# Mutating a minibinder against Helicobacter pylori shikimate kinase

The starting design is a 63-residue minibinder that lays three β-strands against a mostly helical patch of its target, shikimate kinase from Helicobacter pylori. All structures and binding outcomes here come from computation, with nothing measured at the bench.

Target: MQHLVLIGFMGSGKSSLAQELGLALKLEVLDTDMIISERVGLSVREIFEELGEDNFRMFEKNLIDELKTLKTPHVISTGGGIVMHENLKGLGTTFYLKMDFETLIKRLNQKEREKRPLLNNLTQAKELFEKRQALYEKNASFIIDARGGLNNSLKQVLQFIA

Starting design: MPFIENFKYFLKKRKDSVLIIFVFKYKGKDSYITVTRPLSYLKFSKEEYERLLEELVELYFEN

Predicted starting complex, target first:
Amino acid sequence: MQHLVLIGFMGSGKSSLAQELGLALKLEVLDTDMIISERVGLSVREIFEELGEDNFRMFEKNLIDELKTLKTPHVISTGGGIVMHENLKGLGTTFYLKMDFETLIKRLNQKEREKRPLLNNLTQAKELFEKRQALYEKNASFIIDARGGLNNSLKQVLQFIA
Amino acid sequence: MPFIENFKYFLKKRKDSVLIIFVFKYKGKDSYITVTRPLSYLKFSKEEYERLLEELVELYFEN
């Protein structure tokens, strides 16, 4: 069995699904953002602020190569930007937890939802979502409809790997 | 030290220590090392940080 790799936007439920899959399949669970944060000694936010995005992406790329050397299958929850890396290919079976833009935008924090978004900001957000969605679909072995909640997502993954 | 290129370091001061994050190329591969040291390390020169990195690479990357 290859690694089971979860990709998708922040807020799509990747971490929760990874834990449930690990329990159901008796597999170890890894989270790439947590591993990077623990090894660097900074939170992901601090890494972006202090070291820059380029260094964070280098840490991600190196971790992907390391995870390919693992001898047993794992469930791997990934950061939202993992699909920027060409070396993601071959890490494992990828499951894209797909959500629609409207649902994701509603998950903005309370204060942002109470403001009127500028039209070009909302347009820019949708353009970024669509560009990133294309990368997730390009890299996905399977697409999971995440709108139905955690148990629905779990059933879909288990049906694909059966 | 041969094989170390493009070295950079970043410092994060903690209450009683400093976190030192080295980013570099080793044998052409992008690499990093993080260590925690006493606050006295904040006063190191670039050359002293480079010697520290060389020692760490020998310890963790050689072989």
């Amino acid at each position: 069995m290859q690694h089971l790799v979860l990709i998708g936007f922040m807020g799509s439920g990747k971490s929760s699904l990874a834990q449930e899959l690990g329990l159901a399949l008796k597999l170890e669970v890894l989270d790439t953002d947590m591993i990077i944060s623990e090894r660097v000694g900074l939170s992901v936010r601090e890494i972006f602020e202090e070291l820059g995005e380029d260094n964070f992406r280098m840490f991600e790329k190196n971790l992907i190569d390391e995870l390919k050397t693992l001898k047993t299958p794992h469930v791997i929850s990934t950061g939202g930007g993992i699909v920027m890396h060409e070396n993601l290919k071959g890490l494992g079976t990828t499951f894209y937890l797909k959500m629609d833009f409207e649902t994701l935008i509603k998950r903005l924090n309370q204060k942002e939802r109470e403001k009127r978004p500028l039209l070009n900001n909302l347009t820019q957000a949708k353009e970024l979502f669509e560009k990133r969605q294309a990368l997730y679909e390009k890299n996905a072995s399977f697409i999971i409809d995440a709108r139905g909640g955690l148990n629905n997502s779990l059933k879909q993954v288990l049906q694909f790997i059966a | 030290m041969p094989f170390i290129e493009n070295f950079k370091y970043f410092l994060k001061k903690r209450k009683d220590s400093v976190l030192i994050i080295f980013v570099f190329k080793y044998k052409g591969k992008d690499s990093y090392i993080t260590v925690t040291r006493p606050l006295s390390y904040l006063k190191f020169s670039k050359e002293e940080y480079e010697r520290l990195l060389e020692e760490l690479v020998e310890l963790y990357f050689e072989n």

On the binder's first strand, F10 rests on target L51, while K12 lies against target L42 and forms salt bridges with target E46 and E50. In the following loop, R14 hydrogen-bonds to the backbone of target G41. On the second strand, L19 covers target G41 and L42, I21 meets target V40, L42 and L51, and V23 touches target N55, M58 and F59. The third strand carries D30, Y32 and T34 across the target from N62 to V40.

Each variant is made from the best design so far and compared with it. Mutations always refer to the binder.

## 1. R14S + S31A + T34F

R14 and T34 hydrogen-bond to the target backbone at G41 and V40 respectively, and S31 grazes target M58 and N62. If R14S + S31A + T34F were built, would it outbind the starting design?

Prediction: Probably not; it falls far short.

No reliable bound arrangement emerges, so the new contacts are unknown. Phenylalanine adds bulk and lacks threonine's hydroxyl, a plausible problem beside target V40, but the three effects cannot be separated.

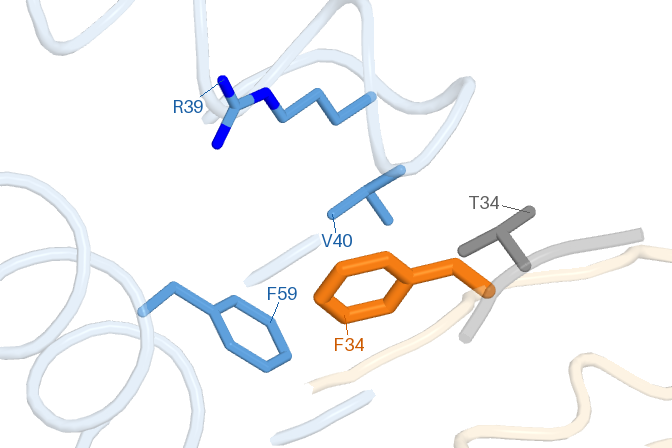
T34F beside target R39, V40 and F59, with the old side chain gray, the new one orange and target residues blue. In every panel, a dashed line is a polar contact in that particular model; a bond that most other predictions lack is treated as absent in the text.

## 2. D30L + T34V

D30 leans on target M58 and makes a backbone hydrogen bond to target N62, while T34 both touches and bonds to target V40. Should D30L + T34V count as a gain-of-binding variant?

Prediction: No, it loses a great deal of binding.

L30 keeps the aspartate's contacts. V34 still touches target V40 but has no hydroxyl for the hydrogen bond, and binder I21, V23 and Y32 each lose some packing. Either mutation could be responsible.

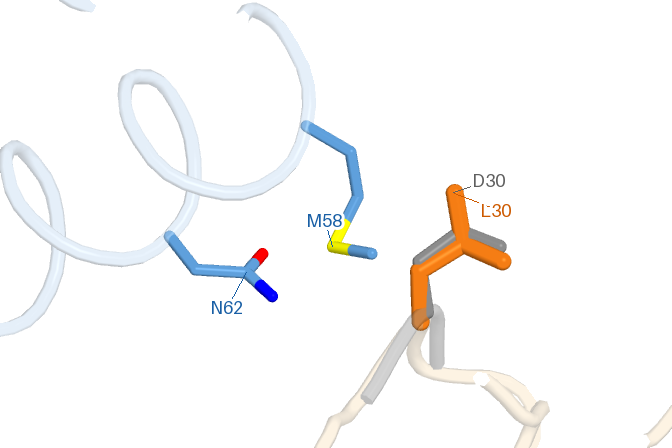
D30L with target M58 and N62.

## 3. I21W + Y32V + T34V

I21 sits among target V40, L42 and L51, Y32 covers target V40, M58 and F59, and T34 bonds to target V40. Would swapping in I21W + Y32V + T34V upgrade binding?

Prediction: No, it is a severe downgrade.

The binder cannot be placed with confidence. Crowding at position 21, a gap at 32 and the missing hydroxyl at 34 may all contribute.

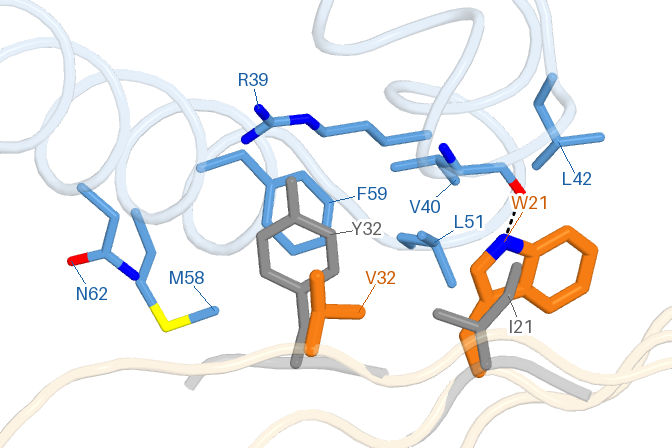
I21W and Y32V among target R39, V40, L42, L51, M58, F59 and N62.

## 4. D30V

D30, on the third strand, contacts target M58 and N62. Does D30V alone weaken or strengthen binding?

Prediction: It weakens binding sharply.

V30 preserves both the packing and the backbone bond. Elsewhere, binder K29 gains contact with target N62, K12 loses its salt bridge to target E50, and V23 leaves target N55. The local contacts do not explain the drop; aspartate may help set how the whole sheet sits.

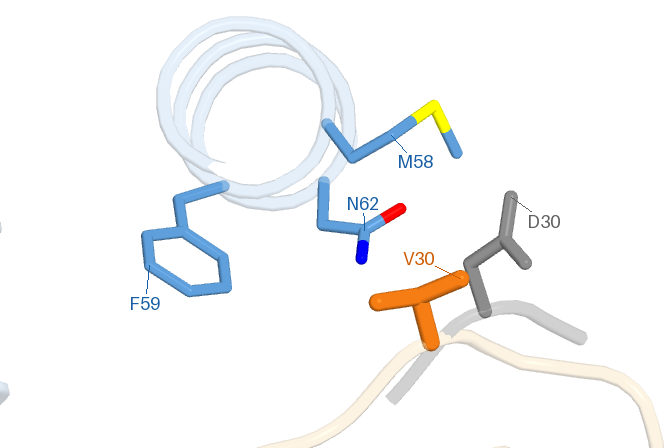
D30V near target M58, F59 and N62.

## 5. S31A

S31 only brushes target M58 and N62. Does S31A favor binding or disfavor it?

Prediction: Neither, it seems.

A31 is just as peripheral, and binder V23 slips off target N55 at no evident cost. Neighboring side chains on a strand point to opposite faces, so position 31 probably faces away from the surface that D30 and Y32 engage. The starting design stays in place.

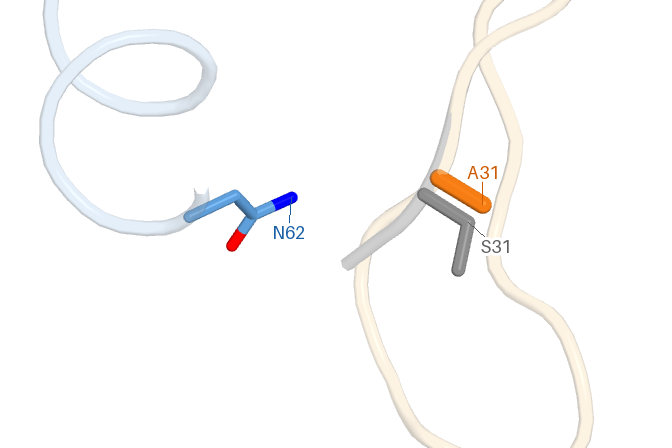
S31A with target N62.

## 6. V23S + D30Q + T34G

V23 touches target N55, M58 and F59, D30 meets target M58 and N62, and T34 bonds to target V40. If you tried V23S + D30Q + T34G, what would you anticipate for binding?

Prediction: A steep decline.

The modelled complex is too uncertain to read contacts from. Serine offers less nonpolar surface than valine, glycine tends to destabilize strands, and the aspartate is gone, so several causes are plausible.

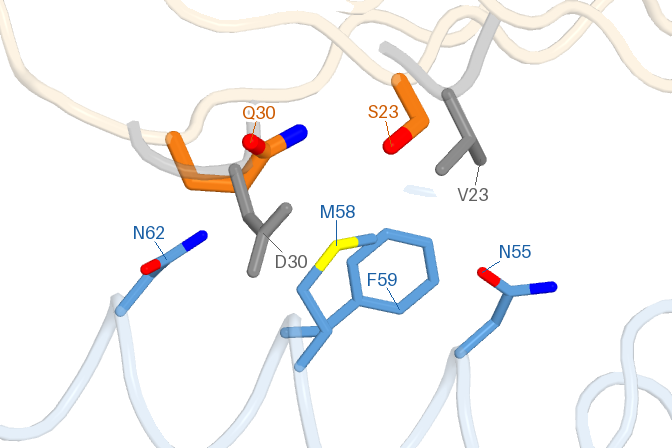
D30Q and V23S against target N55, M58, F59 and N62.

## 7. R14K + Y32W

R14 bonds to the backbone of target G41, and Y32 lies over target V40, M58 and F59. Assuming R14K + Y32W were built, would it beat the best design so far at binding?

Prediction: Most likely, yes.

W32 keeps the tyrosine's partners and also reaches target R39. K14 only skims target G41 and L42 in this model, and binder V23 loses touch with target F59. The larger ring plausibly covers the nonpolar patch better, though this pair cannot assign the credit. Both mutations carry forward.

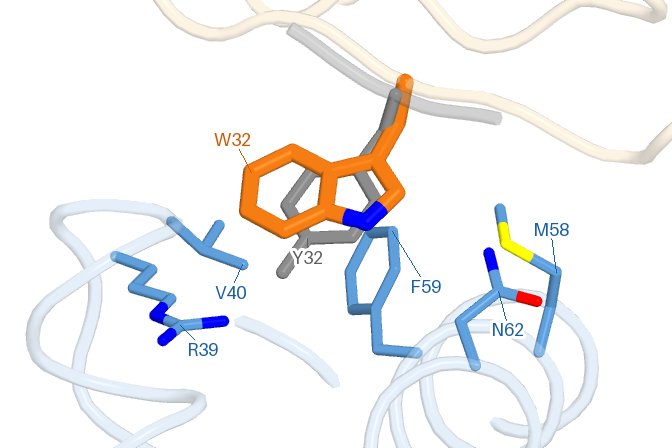
Y32W with target R39, V40, M58, F59 and N62.

## 8. T34S

T34 presses against target V40 and hydrogen-bonds to its backbone. Should T34S be considered a gain-of-binding variant?

Prediction: Yes, it gains binding.

S34 makes the same contacts, so they do not explain the gain. Serine keeps the hydroxyl while shedding a methyl group, which may ease a close fit. T34S joins the best design so far.

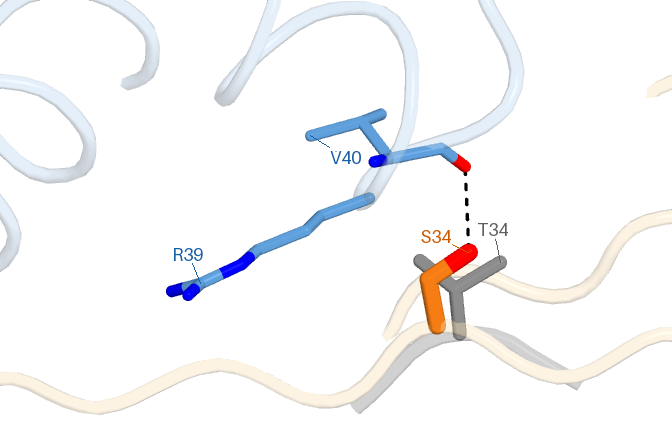
T34S beside target R39 and V40.

## 9. F10I

The ring of F10 rests on target L51. Suppose someone swapped in F10I: would that be an upgrade for binding?

Prediction: No, a large downgrade.

I10 still touches target L51, and binder K29 even gains a salt bridge to target D65. Hydrophobicity alone seems insufficient here, and a flat ring may cover the leucine in a way that a shorter, branched side chain cannot.

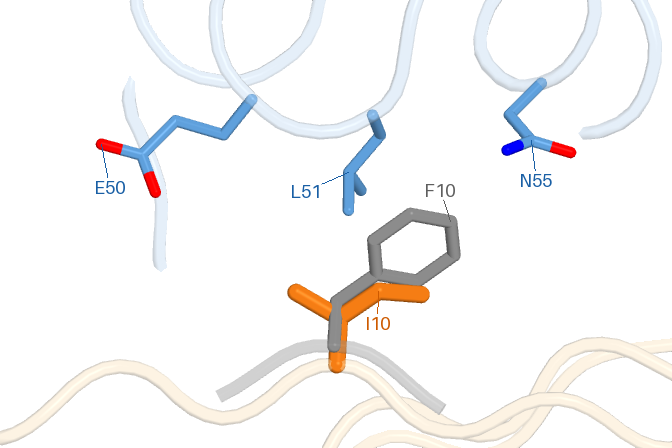
F10I near target E50, L51 and N55.

## 10. K8E + W32Y

K8 has no lasting contact with the target, whereas W32 spans target R39, V40, M58 and F59. Does K8E + W32Y weaken or strengthen binding?

Prediction: It weakens binding greatly.

E8 likewise finds no partner. Binder Y32 and V23 both lose target M58, although V23 regains target F59 and K12 adds packing against target E50. Uncovering the methionine may hurt, as may a new negative charge on the strand that approaches the target's glutamates.

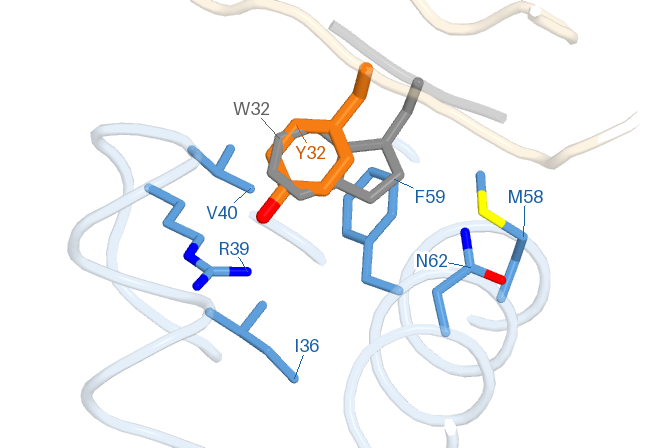
W32Y among target I36, R39, V40, M58, F59 and N62.

## 11. F10Y

F10 contacts target L51, and F10Y adds a hydroxyl to its ring. Does that favor binding or disfavor it?

Prediction: Apparently neither.

Y10 stays on target L51 and adds a hydrogen bond to target N55. The retained ring probably does the work, while the new bond may only repay the cost of displacing water. The best design so far keeps F10.

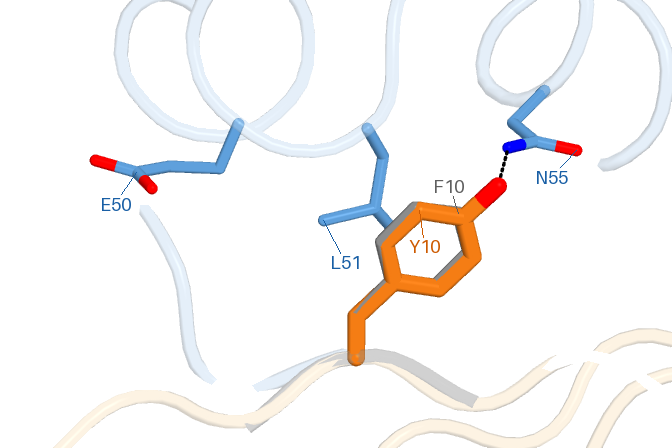
F10Y with target E50, L51 and N55.

## 12. S31A + E50R + Y60K

S31 grazes target M58 and N62. The binder's own E50 and Y60, on its second helix, make no persistent target contact. What would you anticipate for binding from S31A + E50R + Y60K?

Prediction: A slight improvement.

The contacts at these positions are unchanged and offer no explanation. Since S31A alone is neutral in variant 5, the helix mutations may help, perhaps by making the binder more positive toward the site's acidic residues. All three carry forward.

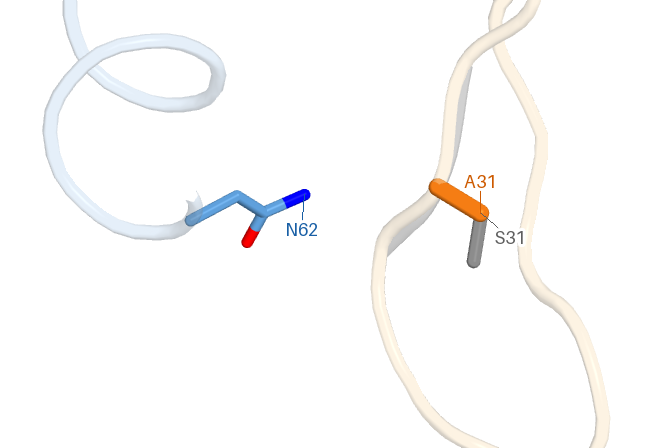
S31A next to target N62.

## 13. F3N

F3 lies in a loop near the binder's N-terminus, with no regular target partner. If F3N were built, would it outbind the best design so far?

Prediction: Probably not; they would be even.

N3 also stays clear of the target, which likely explains why so different a side chain matters so little. The mutation is not kept.

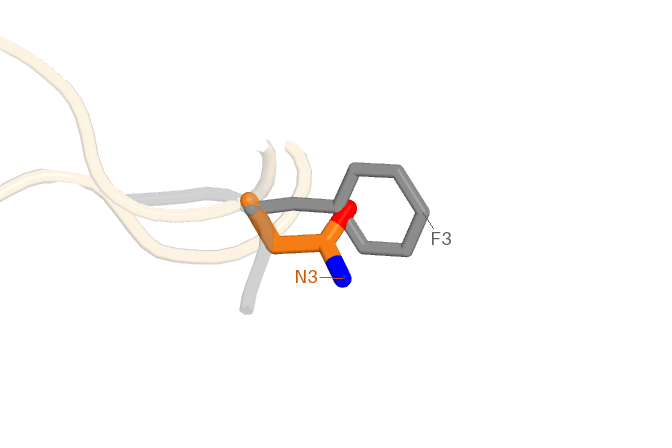
F3N, with no target residue close enough to draw.

## 14. L19K + D30S

L19 covers target G41 and L42, and D30 meets target M58 and N62. Is L19K + D30S a gain-of-binding variant?

Prediction: No, it loses binding heavily.

S30 retains the aspartate's contacts, but K19 hardly reaches target V40 and G41. Binder K12 loses its salt bridge to target E46, I21 leaves target V40, and K14 loses a hydrogen bond to target G41 that it makes in the best design so far. A charge at 19 may loosen the hold on the target loop, though replacing D30 could also be costly.

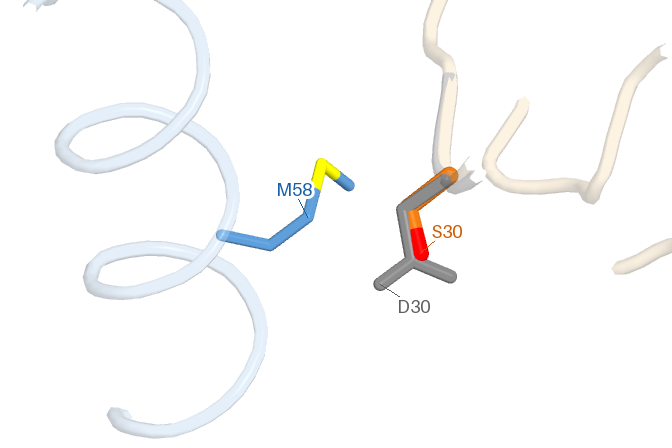
D30S beside target M58.

## 15. V23S + S34Y

V23 nestles against target N55, M58 and F59, and S34 bonds to the backbone of target V40. Would swapping in V23S + S34Y be an upgrade for binding?

Prediction: No, a major downgrade.

No trustworthy binding position is found. The same holds for the earlier variants containing V23S or a ring at 34, so lost packing and crowding are both suspects, but neither is tested alone.

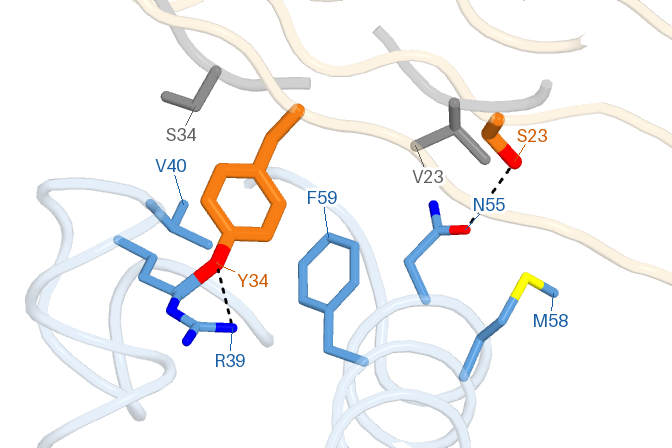
V23S and S34Y with target R39, V40, N55, M58 and F59.

## 16. F10Y + W32Y

F10 sits on target L51, and W32 on target R39, V40, M58 and F59. Does F10Y + W32Y weaken or strengthen binding?

Prediction: It weakens binding.

Y10 again bonds to target N55, but Y32 and V23 lose target M58, and K14 loses its bond to target G41. Because F10Y alone is neutral in variant 11, the smaller ring at 32 is the likelier cause.

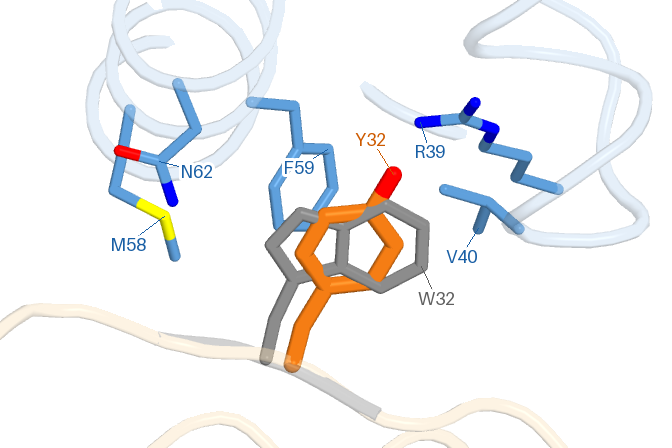
W32Y against target R39, V40, M58, F59 and N62.

## 17. F10Y + A31S + W32Y

F10 touches target L51, A31 brushes target M58 and N62, and W32 covers target R39, V40, M58 and F59. If you tried F10Y + A31S + W32Y, what binding outcome would you expect?

Prediction: A decline.

This time Y32 keeps target M58 but misses target R39. Y10 bonds to target N55 and S31 stays peripheral, while K14 and V23 again lose target G41 and M58 respectively. With these exchanges at 10 and 31 neutral in earlier variants, tyrosine seems too small to span the patch that tryptophan covers.

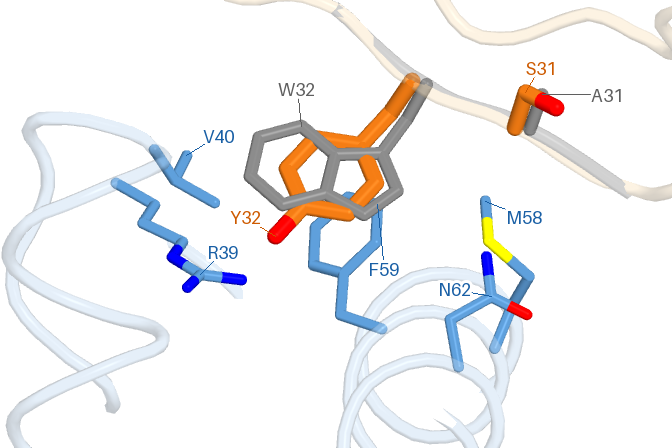
W32Y and A31S with target R39, V40, M58, F59 and N62.

## 18. F10N

F10N replaces the ring on target L51 with a small polar amide. Does it favor binding or disfavor it?

Prediction: It disfavors binding.

N10 still touches target L51, while K14 loses its bond to target G41. The result fits a preference for an aromatic ring at 10, though the contacts do not explain why isoleucine causes the larger drop.

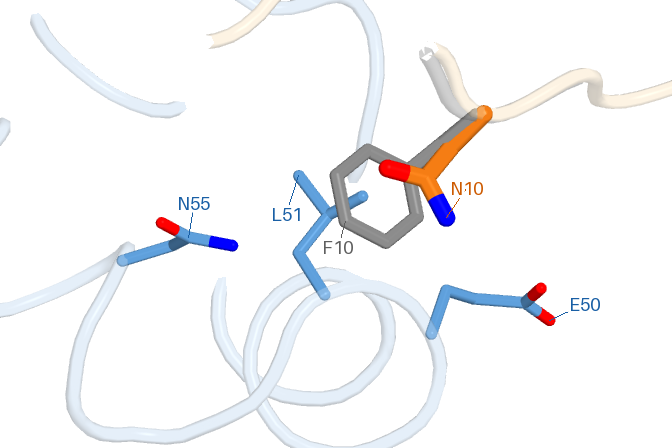
F10N near target E50, L51 and N55.

## The final design

The best design overall is variant 12, which carries R14K + S31A + Y32W + T34S + E50R + Y60K. It is predicted to bind far better than the starting design, and its interface is modelled with confidence.

Final design: MPFIENFKYFLKKKKDSVLIIFVFKYKGKDAWISVTRPLSYLKFSKEEYRRLLEELVELKFEN

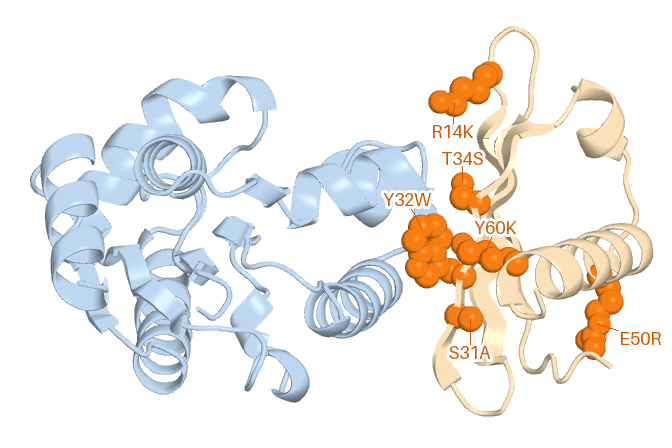
The whole final complex, with the target pale blue, the binder pale orange and side chains that differ from the start as orange spheres.

## What this target wants from a binder

The predictions favor a sheet that covers target V40, L42, L51, M58 and F59 with nonpolar side chains. Binder position 32 does best with tryptophan, which reaches from target R39 to M58. Position 10 prefers an aromatic ring, either phenylalanine or tyrosine. L19, I21 and V23 complete the nonpolar face, although their replacements are tested only alongside other mutations.

Around that face, the predictions favor serine at 34, offering a small hydroxyl side chain to the backbone of target V40, and aspartate at 30, for reasons its contacts leave open. K12, never mutated, pairs with target E46 and E50, and K14 bonds to target G41. Positions 3 and 31 tolerate the changes tried, and extra positive charge on the second helix may help slightly.

The models argue against removing the ring at 10, shrinking W32 or replacing D30. With less certainty, they also discourage polar residues at 19 or 23, extra bulk at 21, and anything large or lacking a hydroxyl at 34.